Scientist: The target is a bacterial DUF1508 domain-containing protein, with this sequence: MAKFVVKKTSTGFKFDLKAGNGETIATSEVYSTEKSCLNGVESVKVNAPIANYEDLTEEPVKPAVNPKFEMYEDKAGEFRFRLKARNGEIIATSEGYKAKASCLNGIESVRKNAPVATMESVL
The binder we start from is a nanobody: QVQLQESGGGLVEAGGSLRLSCLGSGLTGPLVFMGWFRQAPGKEREFVASIQVDVGATNYADSVKGRFTISRDNAKNTVYLQMSSLKPEDTAVYYCAGRQLYKNTVWGQGTQVTVSS

The two are predicted to dock like this:
């Protein structure tokens, strides 16, 4: 069963989204409060399935409106995505993928898992 | 060209029921996601209900759980929203959304639902 794991850090609160196999497929930034972190979880649940897609590695870039997944290449040459809410805030990010196709599959995994994921709190 | 068309909106008294329909056309393959969103005047568009077409999993906003039911007819690329126990707070334009695998989301034009007190 896919799940959001909400945990306290030294500087605040964050969540991971885990697929049914236990793999972490997206993570949040650190939020200052638990309430804002839980609002972030809800934001991912509602935005991921319908967010647009923008590939920042294309030339020219084909812009998309928020909410959106942005795919980009990091400094190490790996592909990553980030999910932006309607207001442009980044609400989820991925690890690096060696292939663009793998990163696209990661995006689809978030879209599929987020709306049905359960909540697990680790204080 | 992929299009989604909503129907079934209208004026209804509080406590009443409506059924919305969303028909997909021009699809190049099956939808993997279909959902309903709504927008009241002066408010942001908000999630109402969704269905993952391939596995049948449904999801609902807390404000509509137990009152609204999403369902689909795969043979006709149609999704339905059965709304019951309607409240004035449910007044909004209701939008259908659909997405094919690896494609962007397509939105319908919206259908007005007005719940009178």
């Amino acid at each position: 069963m896919a799940k959001f794991v909400v945990k306290k850090t030294s500087t605040g609160f964050k969540f991971d989204l885990k697929a049914g196999n236990g793999e972490t497929i997206a993570t949040s930034e650190v939020y200052s409060t638990e309430k804002s972190c839980l609002n972030g979880v809800e934001s991912v649940k509602v935005n991921a399935p319908i967010a647009n897609y923008e590939d920042l590695t294309e030339e020219p870039v084909k812009p998309a409106v928020n909410p959106k997944f942005e795919m980009y290449e990091d400094k190490a040459g790996e592909f990553r995505f980030r999910l932006k809410a309607r207001n442009g805030e980044i609400i989820a990010t991925s690890e690096g993928y060696k292939a663009k196709a793998s990163c696209l599959n990661g995006i689809e995994s978030v879209r599929k898992n987020a709306p049905v994921a359960t909540m697990e709190s680790v204080l | 060209q992929v299009q989604l068309q909503e129907s079934g909106g209208g004026l209804v008294e509080a406590g009443g029921s409506l059924r919305l329909s969303c028909l997909g056309s021009g699809l190049t393959g099956p939808l993997v996601f279909m959902g309903w969103f709504r927008q009241a005047p002066g408010k942001e568009r908000e999630f109402v209900a969704s269905i993952q077409v391939d596995v049948g999993a449904t999801n609902y906003a807390d404000s509509v759980k137990g009152r609204f039911t999403i369902s689909r007819d795969n043979a006709k690329n149609t999704v339905y929203l059965q709304m019951s126990s309607l409240k004035p707070e449910d007044t909004a334009v209701y939008y259908c959304a659909g997405r094919q695998l690896y494609k962007n989301t397509v939105w319908g034009q919206g259908t007005q639902v007005t719940v009178s007190s």
Nobody has measured any of this binding; the structures and the outcomes we discuss are all computed.

Scientist: Take Q52->W/Y102->H first, counting residues straight along each chain. Q52, in the binder's CDR2, hydrogen-bonds to the backbone of the target's K112 and lies against that residue. Y102, in CDR3, hydrogen-bonds to the target's N105 and rests on its E108. Could the pair give the binder a tighter hold on the target?

Colleague: Yes, a tighter hold is predicted, so this mutant becomes the incumbent. W52 now covers both R111 and K112 of the target, while H102 sits against L104 and E108. The hydrogen bonds from Q52 and Y102 are gone, and the binder's N59 no longer packs against the target's P115. A likely reason for the gain is that the broad tryptophan covers more of the target than glutamine did, but the edits came together, so neither can take the credit alone.

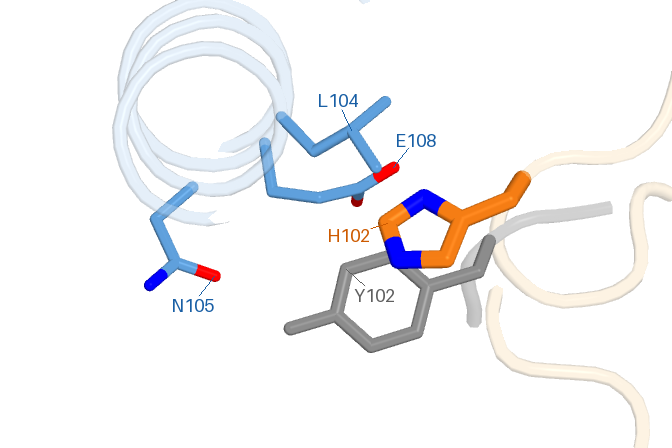
Close-up of Y102->H, with the old side chain in gray, the new one in orange and the target's L104, N105 and E108 in blue. In every panel, a dashed line is a polar contact in that particular model; the text follows the consensus of the predictions, so the two can differ.

Scientist: On that new incumbent, consider L101->F. L101 is in CDR3 and lies against the target's E108. Should the edit be avoided?

Colleague: Yes, binding is predicted to drop, and the incumbent stays. F101 still lies against E108, but the neighboring H102 loses its own packing on that same glutamate. Perhaps the bulkier ring crowds H102; an aromatic side chain also offers nothing special to a negative charge.

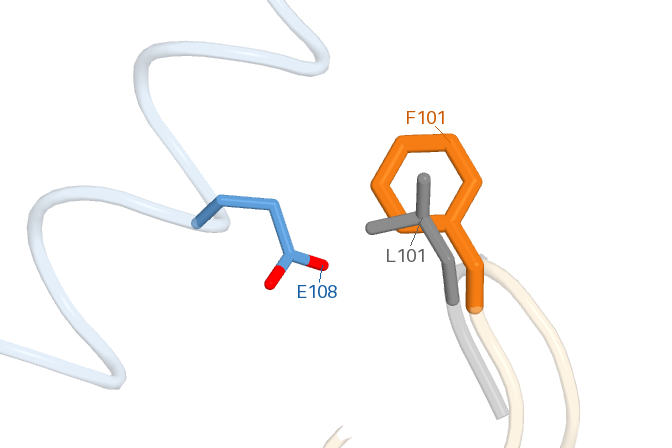
Close-up of L101->F, showing the target's E108.

Scientist: Next is N59->Y/T105->I. In the incumbent, N59 at the end of CDR2 only grazes the target's P115 and V116. T105, in CDR3, does more: its side chain hydrogen-bonds to the backbone of the target's I50 and packs against that residue, while its own backbone hydrogen-bonds to the target's N52. Is the N59->Y/T105->I variant going to bind the target worse?

Colleague: Yes, far worse by prediction, so the incumbent is unchanged. The model gives no trustworthy placement for this mutant, which means no new contacts can be read from it. Isoleucine is close to threonine in size but has no hydroxyl, so the lost hydrogen bond to I50 may matter. With two edits made at once, that remains a guess.

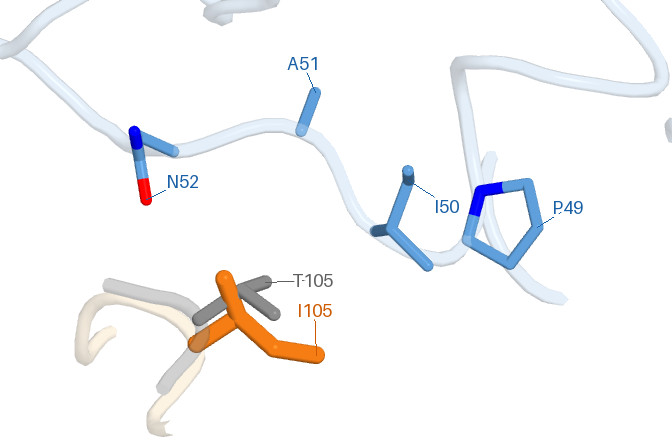
Close-up of T105->I, showing the target's P49, I50, A51 and N52.

Scientist: Then F33->V/T105->Y. F33, in CDR1, packs against the target's P49 and I50, and T105 makes the I50 and N52 contacts you have just heard about. How's binding affected by F33->V/T105->Y?

Colleague: Negatively, and by a large margin in the predictions; the incumbent holds. Again the binder's position on the target is too uncertain to describe contacts. Tyrosine keeps a hydroxyl but is much larger than threonine, and valine gives up the aromatic ring at 33. Either change could hurt, and this mutant can't separate them.

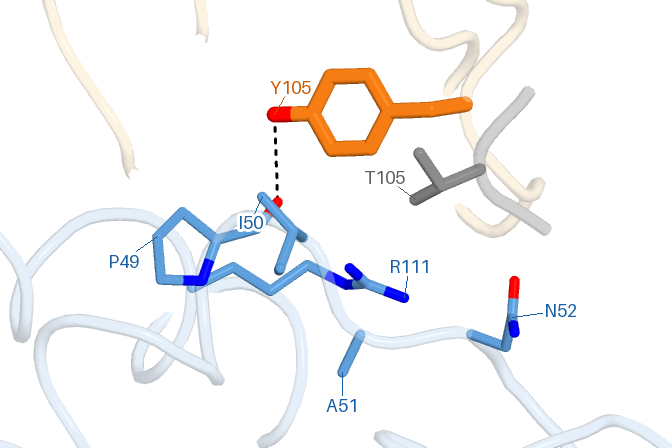
Close-up of T105->Y, showing the target's P49, I50, A51, N52 and R111.

Scientist: What about N59->D/T105->R? N59 still only grazes P115 and V116 on the target, and T105 still bonds to I50 and N52. Would you keep the N59->D/T105->R variant or drop it?

Colleague: Drop it; binding is predicted to suffer badly, and the incumbent carries on. There is no dependable pose to read here either. Arginine is long and charged where a small side chain had packed against a hydrophobic isoleucine, which is a plausible cause. The aspartate might contribute as well, and the pair alone doesn't tell us.

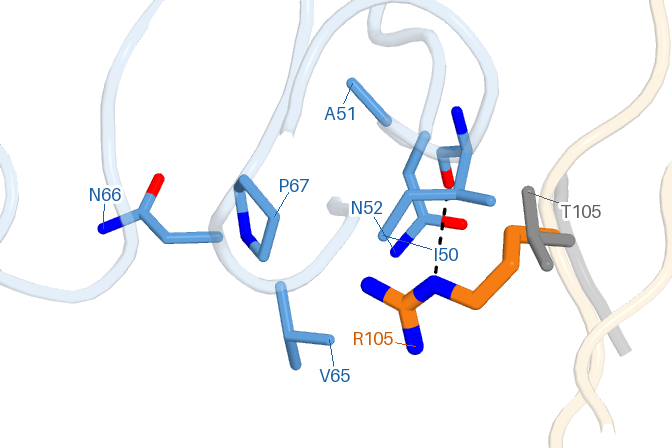
Close-up of T105->R, showing the target's I50, A51, N52, V65, N66 and P67.

Scientist: Now a single edit, N104->P. N104 is in CDR3, where its side chain packs against the target's N52 and hydrogen-bonds to the backbone of the target's Y53. Could N104->P give the binder a tighter hold on the target?

Colleague: No, a much looser hold is predicted, so the incumbent remains. The model can't place this mutant with confidence. Proline's side chain can't form the hydrogen bond that asparagine makes to Y53, and that loss probably accounts for at least part of the drop.

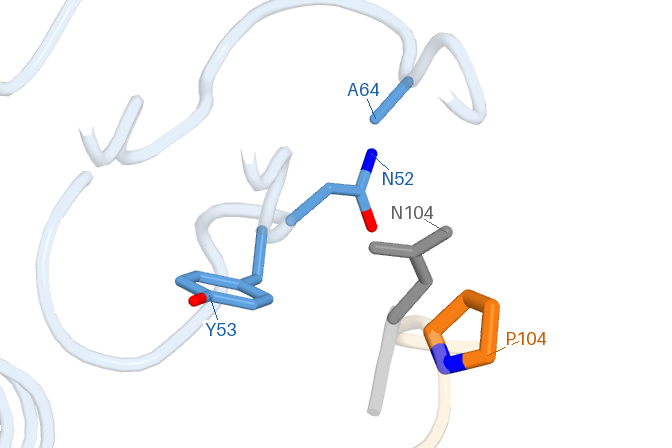
Close-up of N104->P, showing the target's N52, Y53 and A64.

Scientist: Back to position 102 with H102->F. The incumbent's H102, in CDR3, packs against the target's L104 and E108. Should H102->F be avoided?

Colleague: Yes, binding is predicted to drop, though not as steeply as with the proline. The incumbent stays. F102 touches the same two target residues, so the list of contacts doesn't explain the result. One inference is that a polar ring suits a place beside the charged E108 better than a purely hydrophobic one.

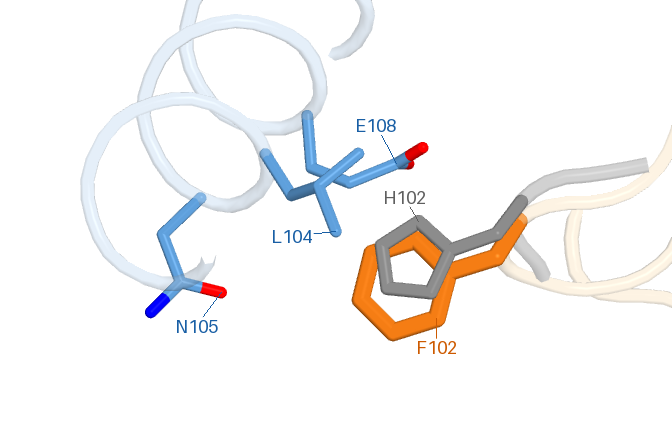
Close-up of H102->F, showing the target's L104, N105 and E108.

Scientist: T105->R by itself would be informative. The threonine's side chain bonds to the backbone of the target's I50 and packs there, and its backbone bonds to N52. Is the T105->R variant going to bind the target worse?

Colleague: Yes, far worse by prediction, and the incumbent is kept. The placement is unreliable once more. What this mutant adds is isolation: arginine at 105 is enough for a large predicted loss without any change at N59. Its size and charge seem a poor match for the spot beside I50 that threonine fills.

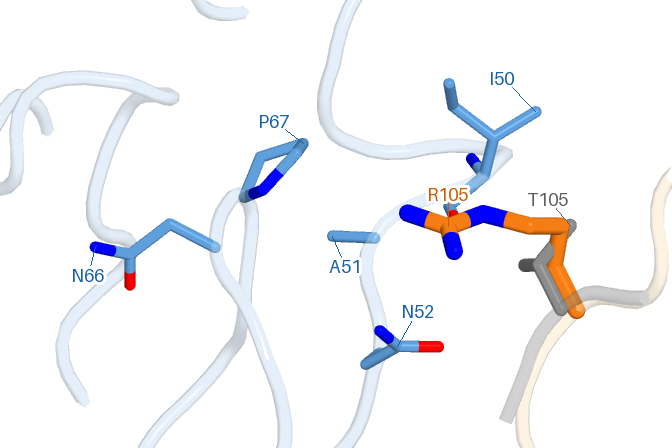
Close-up of T105->R, showing the target's I50, A51, N52, N66 and P67.

Scientist: Over to CDR2 and D54->Y. D54 forms a salt bridge with the target's K112. How's binding affected by D54->Y?

Colleague: Negatively, according to the predictions, so the incumbent is still the one to beat. Y54 makes no lasting contact with the target. The simplest reading is that tyrosine has no negative charge to pair with K112, and its ring finds nothing else to hold in return.

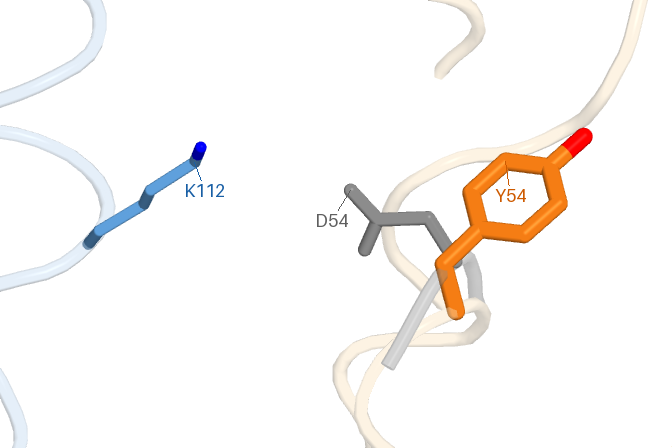
Close-up of D54->Y, showing the target's K112.

Scientist: Next, R99->W/T105->M, both in CDR3. R99 hydrogen-bonds through its side chain to the backbone of the target's P49, forms a salt bridge with E108 and packs against R111, even though it shares that arginine's positive charge. T105 has its usual bonds to I50 and N52. Would you keep the R99->W/T105->M variant or drop it?

Colleague: Drop it; binding is predicted to suffer heavily, and the incumbent is untouched. No reliable pose comes out of it. Tryptophan can't replace arginine's salt bridge with E108, and methionine can't replace threonine's side-chain hydrogen bond to I50. Both losses are reasonable suspects, but the result doesn't apportion the blame.

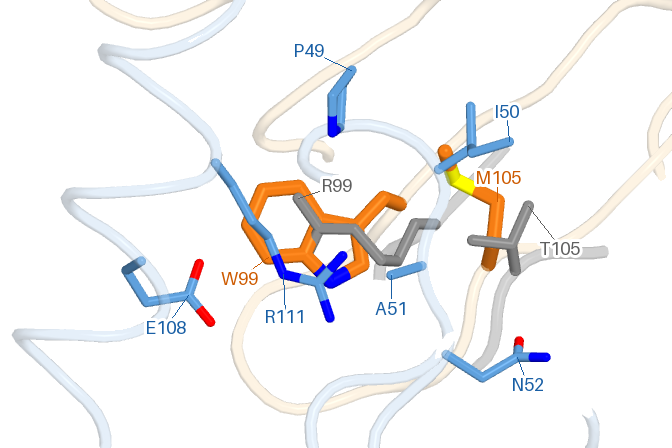
Close-up of R99->W/T105->M, showing the target's P49, I50, A51, N52, E108 and R111.

Scientist: R99->H is a milder swap at that arginine, which holds on to P49, E108 and R111 of the target. Could R99->H give the binder a tighter hold on the target?

Colleague: No, the predicted hold is much looser, and the incumbent stands. The model leaves the mutant's position unsettled, so its contacts can't be described. Histidine is shorter than arginine and much less reliably charged, so a weakened link to E108 is the likely problem. This time a single edit at 99 is enough to cause the loss.

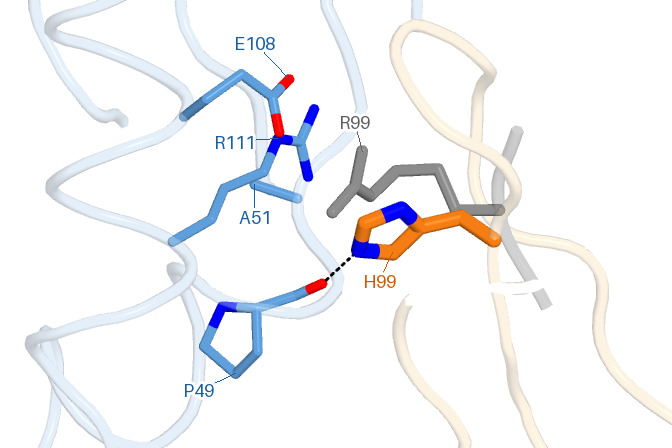
Close-up of R99->H, showing the target's P49, A51, E108 and R111.

Scientist: Let's return to L101, which lies against the target's E108, and try L101->W. Should that edit be avoided?

Colleague: Yes, binding is predicted to drop, and the incumbent remains. W101 still packs against E108, so contacts alone don't account for it. As with phenylalanine here, a larger aromatic side chain appears to gain nothing next to this glutamate.

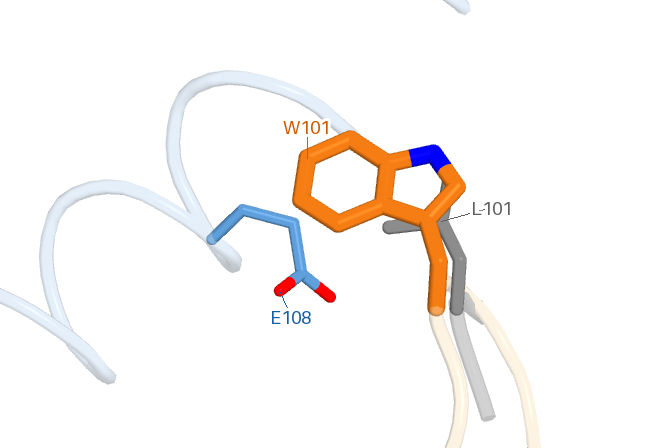
Close-up of L101->W, showing the target's E108.

Scientist: Now F33->Y, in CDR1, where the phenylalanine packs against the target's P49 and I50. Is the F33->Y variant going to bind the target worse?

Colleague: No, better by prediction, so it replaces the incumbent, and Y33 is carried forward. The new side chain packs against the same P49 and I50, so the contacts don't show where the gain comes from. Tyrosine keeps the aromatic ring and adds a polar hydroxyl, which may suit a partly exposed interface.

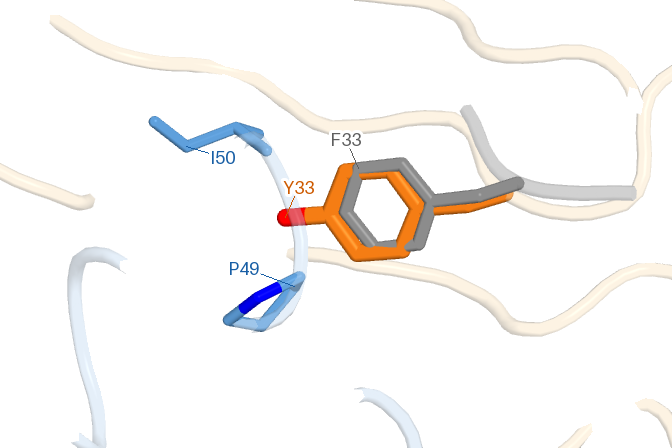
Close-up of F33->Y, showing the target's P49 and I50.

Scientist: With Y33 in place, look again at N104, which packs against the target's N52 and hydrogen-bonds to the backbone of Y53. How's binding affected by N104->Q?

Colleague: It isn't, really; the predictions put it about level, so the incumbent keeps its place. Q104 still hydrogen-bonds to the backbone of Y53, but its packing moves from N52 to Y53. Glutamine has the same amide group on a longer side chain, which probably explains why so little changes.

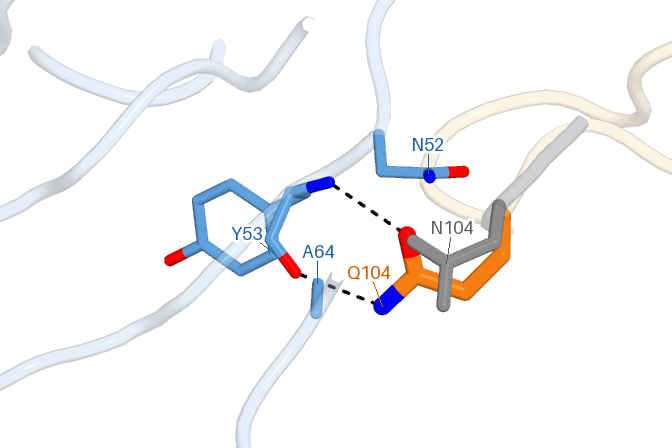
Close-up of N104->Q, showing the target's N52, Y53 and A64.

Scientist: Then K103->G, also in CDR3. That lysine has no lasting contact with the target. Would you keep the K103->G variant or drop it?

Colleague: Keep it; binding is predicted to improve, and this mutant becomes the incumbent. G103 makes only faint contact with the target's A51, Y53 and R111, too little to explain the gain. One possibility is that removing a positive charge from the neighborhood of R111 helps.

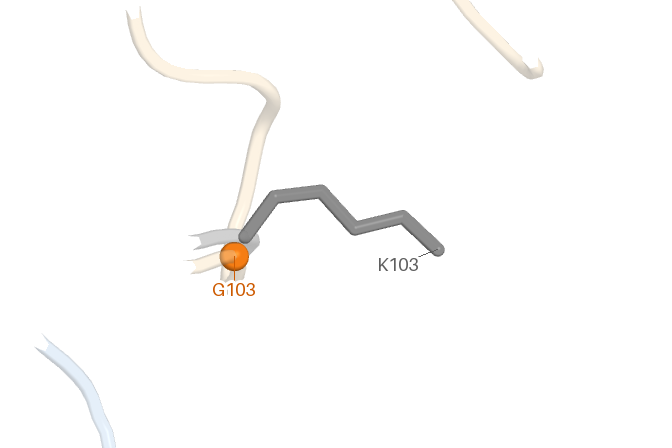
Close-up of K103->G, where no target residue is close enough to be drawn.

Scientist: On this incumbent, consider N59->M/R99->H. N59 only grazes the target's P115, while R99 bonds to the backbone of P49, pairs with E108 and packs against R111. Could the pair give the binder a tighter hold on the target?

Colleague: No, a far looser hold is predicted, and the incumbent stays. This time contacts can be read. M59 packs against P115, and H99 keeps the hydrogen bond to P49, adds one to R111 and packs there. H102 and G103 also gain hydrogen bonds, to E108 and R111. What is missing is the salt bridge from position 99 to E108, a likely reason given that R99->H also fails alone. Whether N59->M helps or hurts can't be separated out.

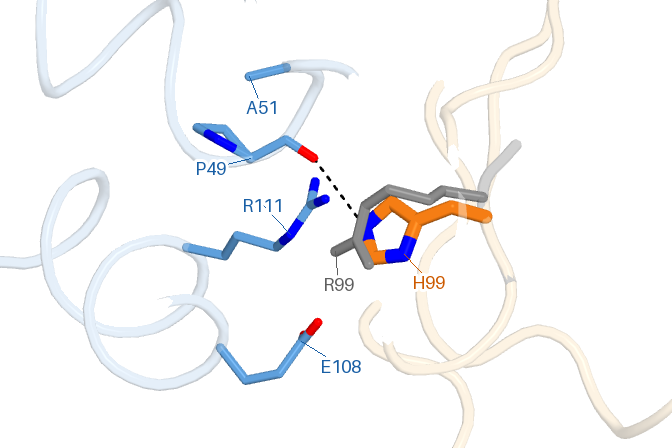
Close-up of R99->H, showing the target's P49, A51, E108 and R111.

Scientist: So which design comes out on top overall?

Colleague: The K103->G mutant, which also carries W52, H102 and Y33. It is predicted to bind far better than the starting nanobody, and its modelled interface is a confident one. Its sequence is: QVQLQESGGGLVEAGGSLRLSCLGSGLTGPLVYMGWFRQAPGKEREFVASIWVDVGATNYADSVKGRFTISRDNAKNTVYLQMSSLKPEDTAVYYCAGRQLHGNTVWGQGTQVTVSS

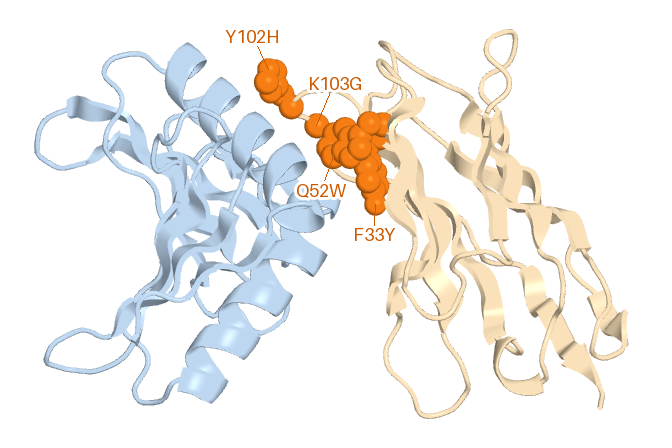
The whole final complex, with the target in pale blue, the binder in pale orange and the side chains that differ from the start as orange spheres.

Scientist: What does this target want from a binder, then?

Colleague: The predictions favor a CDR3 that keeps a few exact partners. Position 99 wants arginine, for the target's E108 and the backbone of P49; histidine is costly there even when much of the other contact survives. Position 105 wants a small side chain that can hydrogen-bond, as threonine does to I50. Arginine fails there alone, while isoleucine, tyrosine and methionine fail only in company, so the case against those three is weaker. At 104, an amide that reaches the backbone of Y53 works, as asparagine or glutamine, and proline should be avoided.

Scientist: And around E108, and in the other loops?

Colleague: Beside E108, leucine at 101 is favored over phenylalanine or tryptophan, and histidine at 102 over phenylalanine. Glycine at 103 is favored over lysine. In CDR2, aspartate at 54 should stay to pair with K112, and tryptophan at 52 covers R111 and K112 well, though its benefit was only seen together with H102. In CDR1, position 33 wants an aromatic ring against P49 and I50, with tyrosine ahead of phenylalanine; valine was only tried alongside a change at 105. Position 59 stays open, because every edit there came with another at 99 or 105.